Designing a minibinder against protein spaetzle 5-like isoform X1

The target was protein spaetzle 5-like isoform X1, from Danaus plexippus.

Target sequence: MLIQNESAIFNYDESPLPNIHSRMFSDNAEPMSLCSTKPRSIPVQGAKDKNGNWRFIINDLKNPIQVFRAEICRNPLGPCSENIAFEPGYYGACLQKVVFREMFYLKEEINEIGQDYFEVPTCCSCSLIRKDNYK

Starting binder: NDPNEYQRQTARGGKKELQAMHLKYQKKTKKLVKKAKKKGDKEKLELYQSALKDLDLLKEWVDSIPDN

The predicted pose of the binder on its target:
Amino acid sequence: MLIQNESAIFNYDESPLPNIHSRMFSDNAEPMSLCSTKPRSIPVQGAKDKNGNWRFIINDLKNPIQVFRAEICRNPLGPCSENIAFEPGYYGACLQKVVFREMFYLKEEINEIGQDYFEVPTCCSCSLIRKDNYK
Amino acid sequence: NDPNEYQRQTARGGKKELQAMHLKYQKKTKKLVKKAKKKGDKEKLELYQSALKDLDLLKEWVDSIPDN
Repeated sequence: MLIQNESAIFNYDESPLPNIHSRMFSDNAEPMSLCSTKPRSIPVQGAKDKNGNWRFIINDLKNPIQVFRAEICRNPLGPCSENIAFEPGYYGACLQKVVFREMFYLKEEINEIGQDYFEVPTCCSCSLIRKDNYK
Repeated sequence: NDPNEYQRQTARGGKKELQAMHLKYQKKTKKLVKKAKKKGDKEKLELYQSALKDLDLLKEWVDSIPDN
């Protein structure tokens, strides 16, 4: 562990609260996701910034201190739910969405910590794709 | 079930960059260890030796990234 900074605020996402969808819907109605996903808590060790540069993220492999919650597509680029019919000429695909989150990272100079935005997965979205514009 | 598996797969495109960066840190830290030994600075020696152990663990992670 290169640096310990107890005054720093690290991103450590918590698990979602249980029953959040039961607060929006009746107890007997559970919404079905259009894309099958895996919930993951990702201890980020290396990531790509907005300029495409890879950096080591400040983390402990054994006791992570920067952890990001994400919903990962089980079948990226695969079809959306079988319970939906799409209009002719279209299909639905599950796309893994990403966002930039602020992280502490190891600078090129030894013993220096930087703070910048890095790409992490966020959610899996059913996106409508047009098969062919000219056929 | 392995939370690090996803991170290793997504880091595939950065493996060579991360390997080069790790090597640079390791070389610089080894020089700092030698300097601290020569000066007899026990506090810095202990710090830099601990950093080398952390860099060994980091190397294991980097080497576990799949090749393209």

Every structure and outcome here was computed, so the comparisons reflect predicted interfaces and not measured affinities.

1. The first step made M21L and H22Q in the binder's second helix, and the calculation favored the pair over the start. Both positions lay against the target's Phe56 before and after. Leu21 also reached the target's Glu108, and binder Gln7 gained contact with target Ile42. Leucine may have fitted better beside the aromatic ring, but neither mutation could be credited alone. Both were carried forward in the reference, the best design so far.

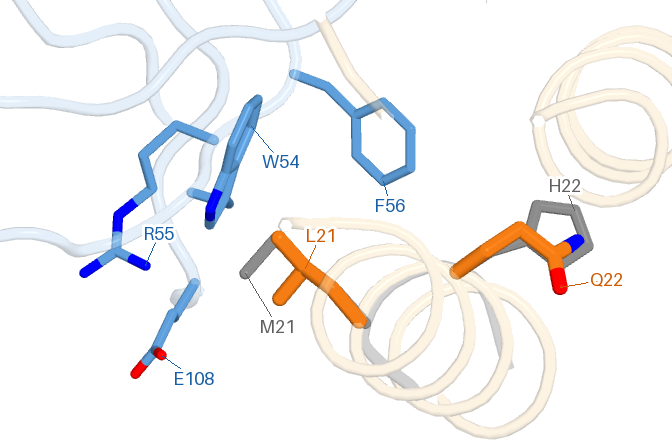
M21L and H22Q with target Trp54, Arg55, Phe56 and Glu108, showing old side chains in gray, new ones in orange and target residues in blue. Throughout, dashed lines are the polar contacts of just the one model drawn; only those that persist from model to model count as bonds in the text.

2. L18F and Y25N, also in the second helix, were strongly disfavored by the calculation. Phe18 kept leucine's contacts with target Trp54, Arg55 and Phe56, and added Gly46. Tyr25 had covered the target's Phe56, Leu106, Lys107 and Glu108 and made two backbone hydrogen bonds, whereas Asn25 reached only Ile110. Losing that broad contact seemed the likelier cause.

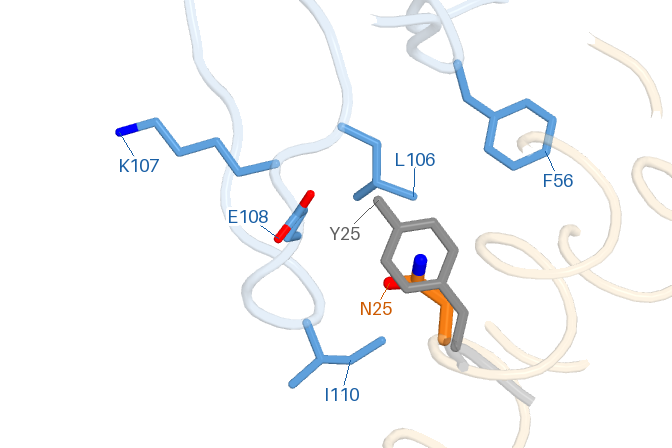
Y25N with target Phe56, Leu106, Lys107, Glu108 and Ile110.

3. Y25F, with D63K in the third helix, left the prediction about level, and the reference stayed. Phe25 kept tyrosine's packing and added target Ile110, but lost the hydrogen bonds to the target's Leu106 and Lys107 backbone. This suggested that bulk mattered more than the hydroxyl. Binder position 63 had no lasting contact with either charge.

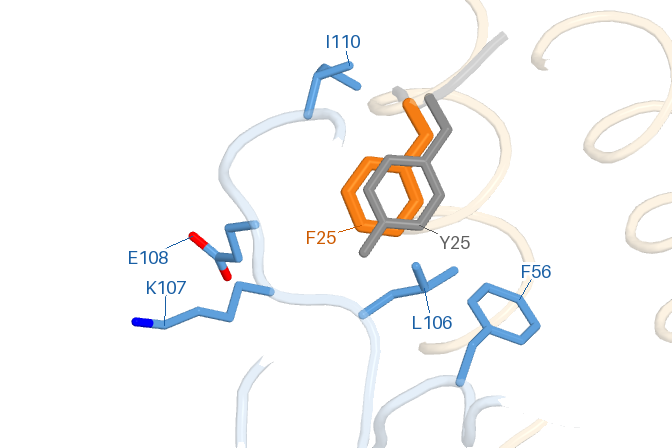
Y25F beside target Phe56, Leu106, Lys107, Glu108 and Ile110.

4. Q22E in the second helix and L58M in the third made no real difference to the model and were not kept. Both positions still rested on target Phe56. Glutamate has nearly the shape of glutamine, and methionine is hydrophobic like leucine, which probably preserved the fit around that ring.

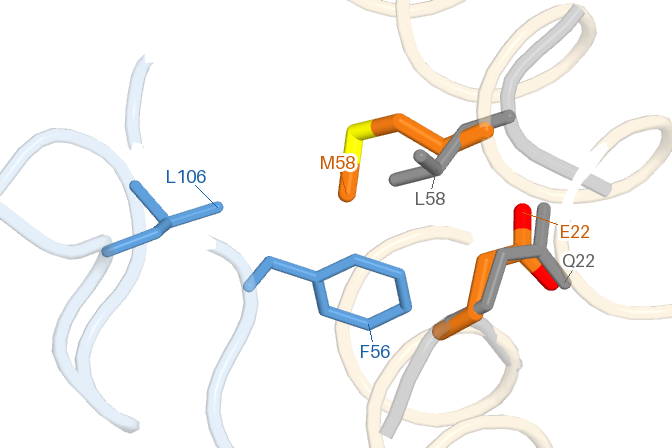
L58M and Q22E with target Phe56 and Leu106.

5. With N4E in the first helix and W61T in the third, the design was far less likely to bind, by the model. Trp61 had lain against target Gln45 and Phe56, while the small Thr61 only grazed Gln45. Binder Gln7 and Glu17 each lost a hydrogen bond as well. Asn4 had merely brushed target Pro43, a touch Glu4 did not keep, so the missing indole ring was the more plausible cause.

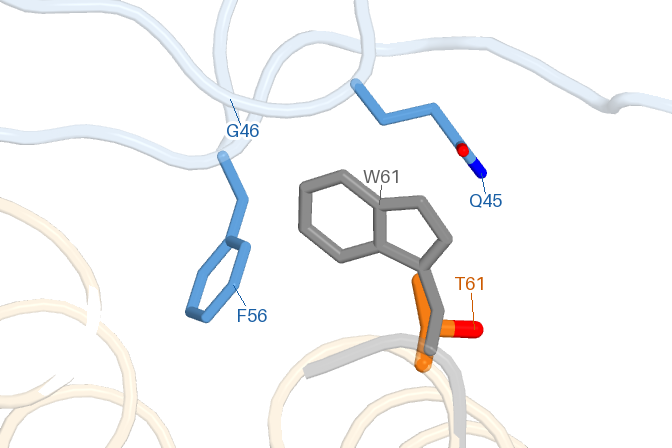
W61T with target Gln45, Gly46 and Phe56.

6. Y25R came with L57M in the third helix, and the calculation was indifferent, leaving the reference in place. Arg25 gave up target Phe56 but lay against Leu106 and Ile110 and bonded to the Lys107 backbone. A long side chain could apparently stand in for a ring along this target loop. Binder position 57 remained in slight contact with target Leu61.

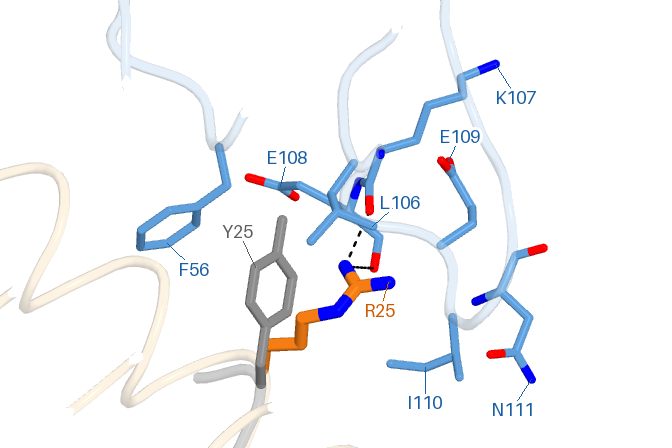
Y25R with target Phe56 and the stretch from Leu106 to Asn111.

7. Q7H in the first helix, together with L57P, was about as likely to bind as the reference, by the model, and was set aside. His7 preserved glutamine's contacts with target Ile42 and Val44 and its hydrogen bonds to the Gln45 and Gly46 backbone. Pro57 still skimmed target Leu61. Proline often disrupts a helix, but no net cost appeared here.

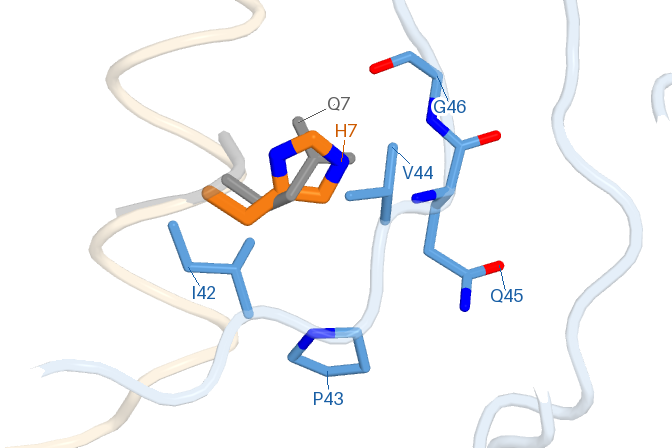
Q7H with target Ile42, Pro43, Val44, Gln45 and Gly46.

8. L18A and L21F in the second helix were heavily disfavored by the calculation, which could not place the binder reliably. In the reference, Leu18 covered target Trp54, Arg55 and Phe56, and Leu21 met Phe56 and Glu108. Alanine may have left a hollow, or phenylalanine may have crowded the patch, but there were no dependable new contacts to tell these apart.

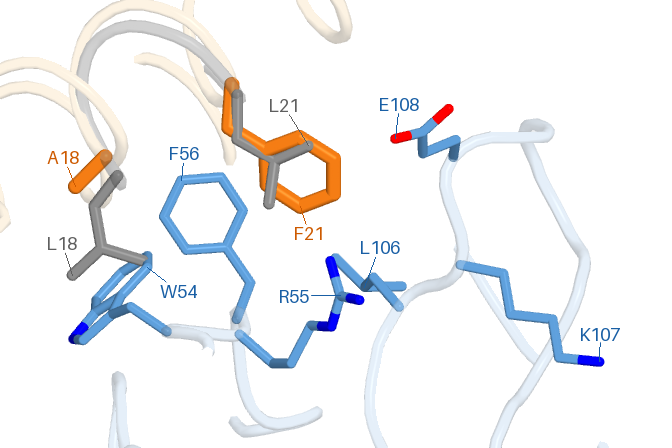
L21F and L18A with target Trp54 to Phe56 and Leu106 to Glu108.

9. G14L, in the loop after the first helix, and K28G, in the second helix, made binding much less likely, by the model. No trustworthy arrangement emerged. Gly14 had sat just against target Trp54, and Lys28 had lightly touched target Glu108, Glu109 and Ile110. Such slight contacts did not explain the loss, though leucine might have strained the loop, or glycine loosened the helix.

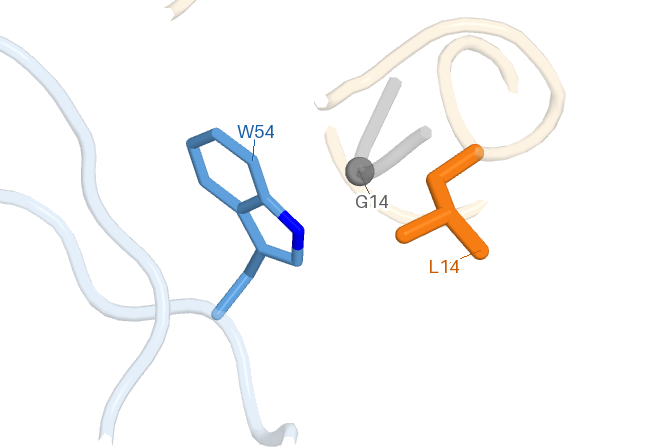
G14L beside target Trp54.

10. Next came Y6R in the first helix and L21A in the second, a pair the calculation disfavored by a wide margin. Tyr6 had rested on target Ile72. Arg6 instead bonded to the target's Ser41 backbone and brought its positive charge close to target Arg40. Ala21 still touched target Phe56, but binder Trp61 no longer did. Charge repulsion and thinner hydrophobic packing could both have contributed.

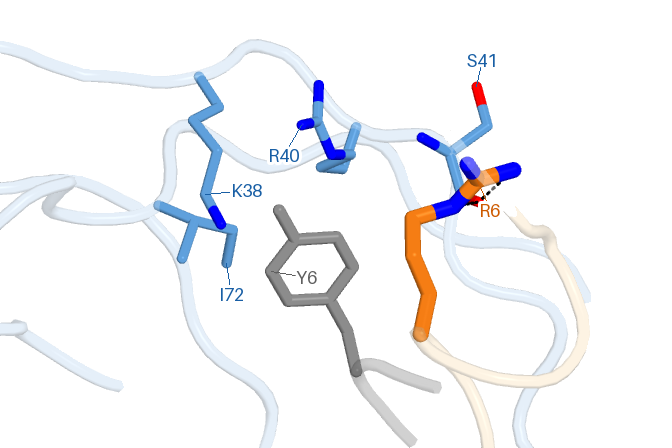
Y6R with target Lys38, Arg40, Ser41 and Ile72.

11. Q9E and T10S in the first helix left predicted binding essentially unchanged and were not adopted. Binder position 9 had no persistent partner before or after, and serine, like threonine, only brushed target Trp54. There was apparently little to gain or lose.

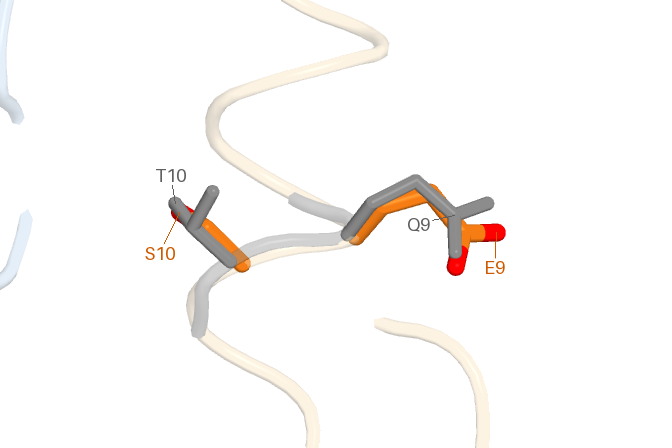
T10S and Q9E, with no target residue near enough to draw.

12. Q7N in the first helix and Q19K in the second made the design more likely to bind, by the model. Gln7 had touched target Ile42 and Val44 and bonded to the Gln45 and Gly46 backbone, whereas the shorter Asn7 bonded to the backbone of target Pro43. Binder Thr10 now settled on target Ile42 and Pro121, and binder Leu58 reached target Gln45. Position 19 made no sustained contact either way, so a closer fit around the shorter amide was a plausible, unproven explanation. Both mutations entered the new reference.

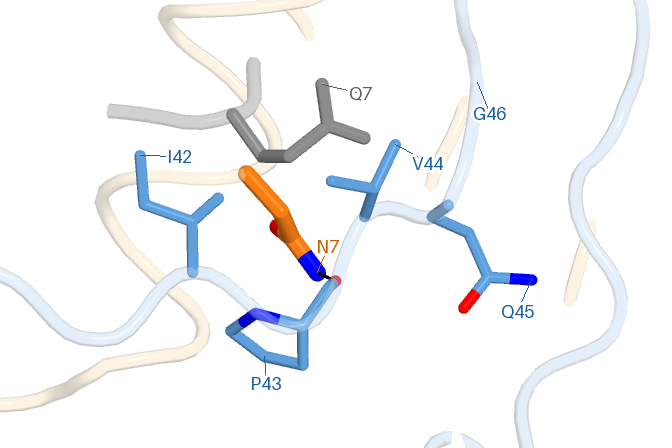
Q7N with target Ile42, Pro43, Val44, Gln45 and Gly46.

13. E17Q in the second helix and L57A in the third roughly tied with this reference in the calculation and did not replace it. Gln17, like glutamate, lay against target Trp54 and bonded to its backbone, suggesting that the charge was dispensable. Ala57 lost only a faint touch on target Leu61.

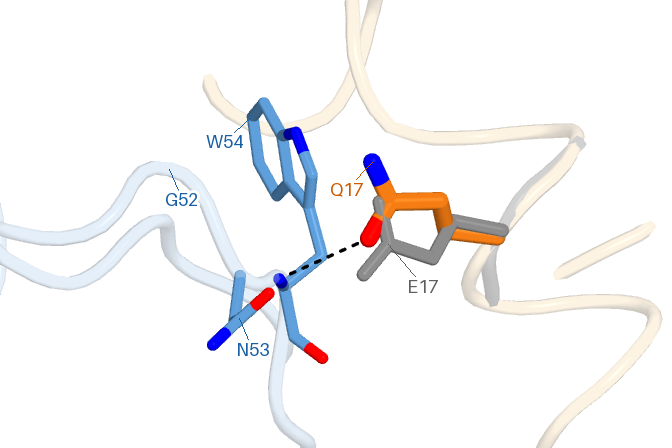
E17Q with target Gly52, Asn53 and Trp54.

14. L21I and K28L in the second helix were neither favored nor disfavored by the calculation, so the reference stood. Ile21 kept a hydrophobic contact with target Phe56. Lys28 had formed a salt bridge with target Glu109 and a hydrogen bond to the Glu108 backbone, while Leu28 just grazed target Ile110. Those polar links seemed to add little, perhaps because water competes for them.

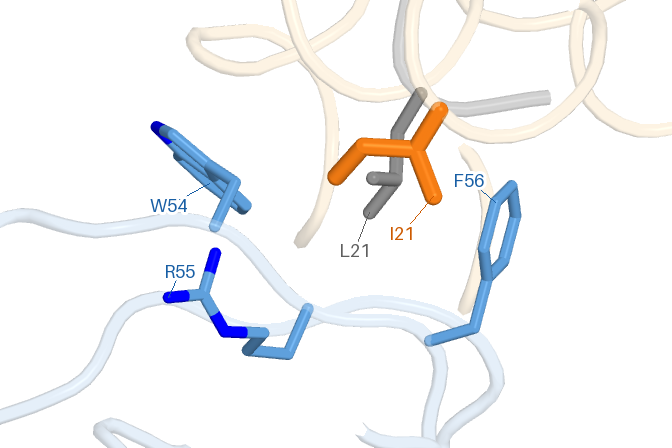
L21I with target Trp54, Arg55 and Phe56.

15. G14A in the loop and L55I in the third helix were disfavored by the calculation. Ala14 pressed more fully on target Trp54 than glycine had, and binder position 55 still skimmed target Ile110. Although the first helix gained some contacts, its Asn7 lost the bond to target Pro43, and its Thr10 left target Ile42 and Pro121. Even a methyl group in the loop may have unseated that helix.

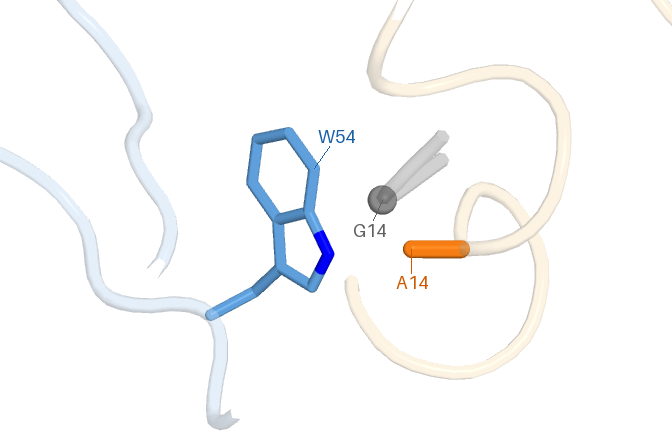
G14A beside target Trp54.

16. E17L in the second helix and L55K in the third left the design far less likely to bind, by the model, with no reliable placement on the target. A leucine side chain could not have made Glu17's hydrogen bond to the target's Trp54 backbone. Leu55 had scarcely met target Ile110, but a charge there might have disturbed the binder's own packing. Either could have been responsible.

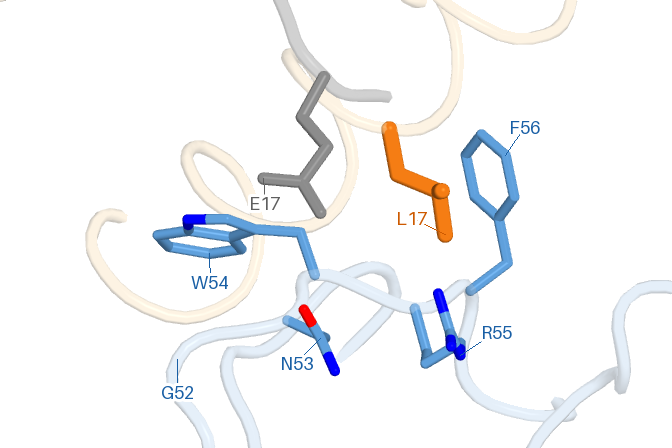
E17L laid onto the earlier design's pose, with target Gly52 to Phe56.

17. A11Q in the first helix was paired with E17Q, and the calculation strongly disfavored the result. Gln17 again kept its hold on target Trp54 and had been tolerated in step 13, which pointed toward position 11. Gln11 leaned on that same tryptophan, which alanine had only brushed, while binder Asn7, Thr10 and Leu58 lost contacts with target Pro43, Ile42 and Gln45, respectively. The larger side chain probably lacked room.

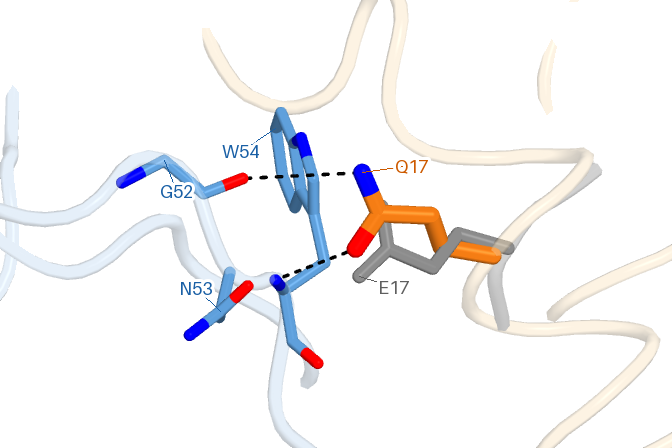
E17Q beside target Gly52, Asn53 and Trp54.

18. G13D and G14P, both in the loop, lowered the modelled likelihood of binding. Asp13 lost glycine's light touch on target Trp54, Pro14 pressed against that residue, and the binder shifted. New contacts formed with target Arg55 and Asn111, but binder Asn7 and Thr10 lost the same partners as in step 15. A stiffer, bulkier loop may have displaced the first helix.

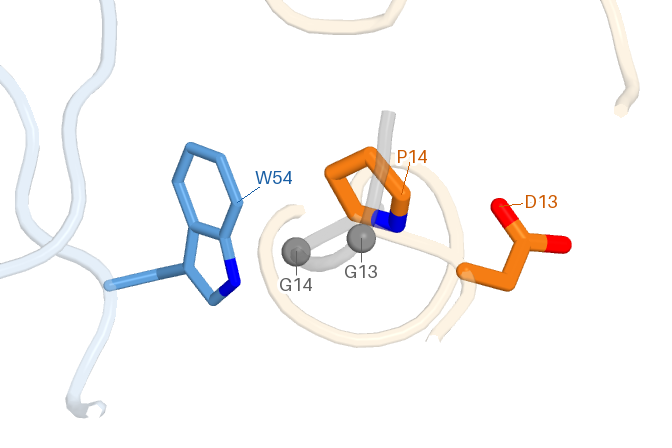
G14P and G13D with target Trp54.

The best design overall came from step 12 and carried Q7N, Q19K, M21L and H22Q. The calculation favored it over the start and predicted its interface with confidence.

Final binder: NDPNEYNRQTARGGKKELKALQLKYQKKTKKLVKKAKKKGDKEKLELYQSALKDLDLLKEWVDSIPDN

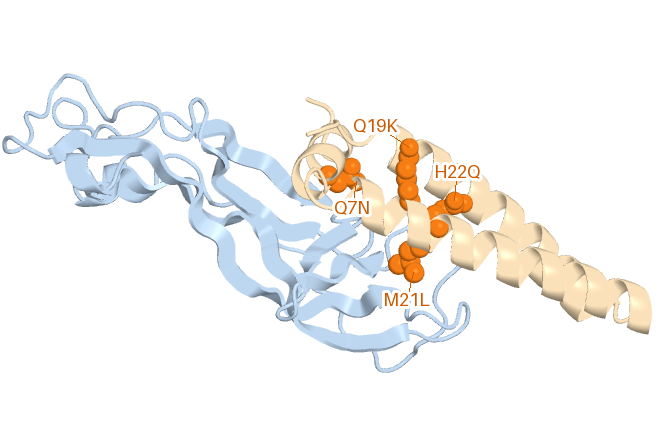
The whole final complex, with the target in pale blue, the binder in pale orange and side chains that differ from the start as orange spheres.

The predictions favored a binder that surrounded the target's Phe56 with hydrophobic side chains: Leu18, leucine or isoleucine at 21, leucine or methionine at 58, the large ring of Trp61, and Val62. Binder position 25 called for enough length to reach the target's loop at Leu106 and Lys107, which tyrosine, phenylalanine and arginine all supplied. The favored design also bonded to the target's backbone, at Trp54 through binder Glu17, where glutamine served too, and at Pro43 through binder Asn7, with Thr10 packed nearby. Binder positions 9, 57 and 63 were permissive, and the salt bridge from Lys28 appeared optional.

Because mutations came in pairs, the cautions remained inferences. The predictions argued against small side chains at binder positions 18, 21, 25 and 61, and against aromatic replacements at 18 and 21. They also argued against a nonpolar residue at 17 and a positive charge at 55 or at 6, the latter near target Arg40. Beside the target's Trp54, they favored keeping binder Ala11 and Gly14 small, since extra contact there repeatedly came with the loss of contacts made by Asn7 and Thr10.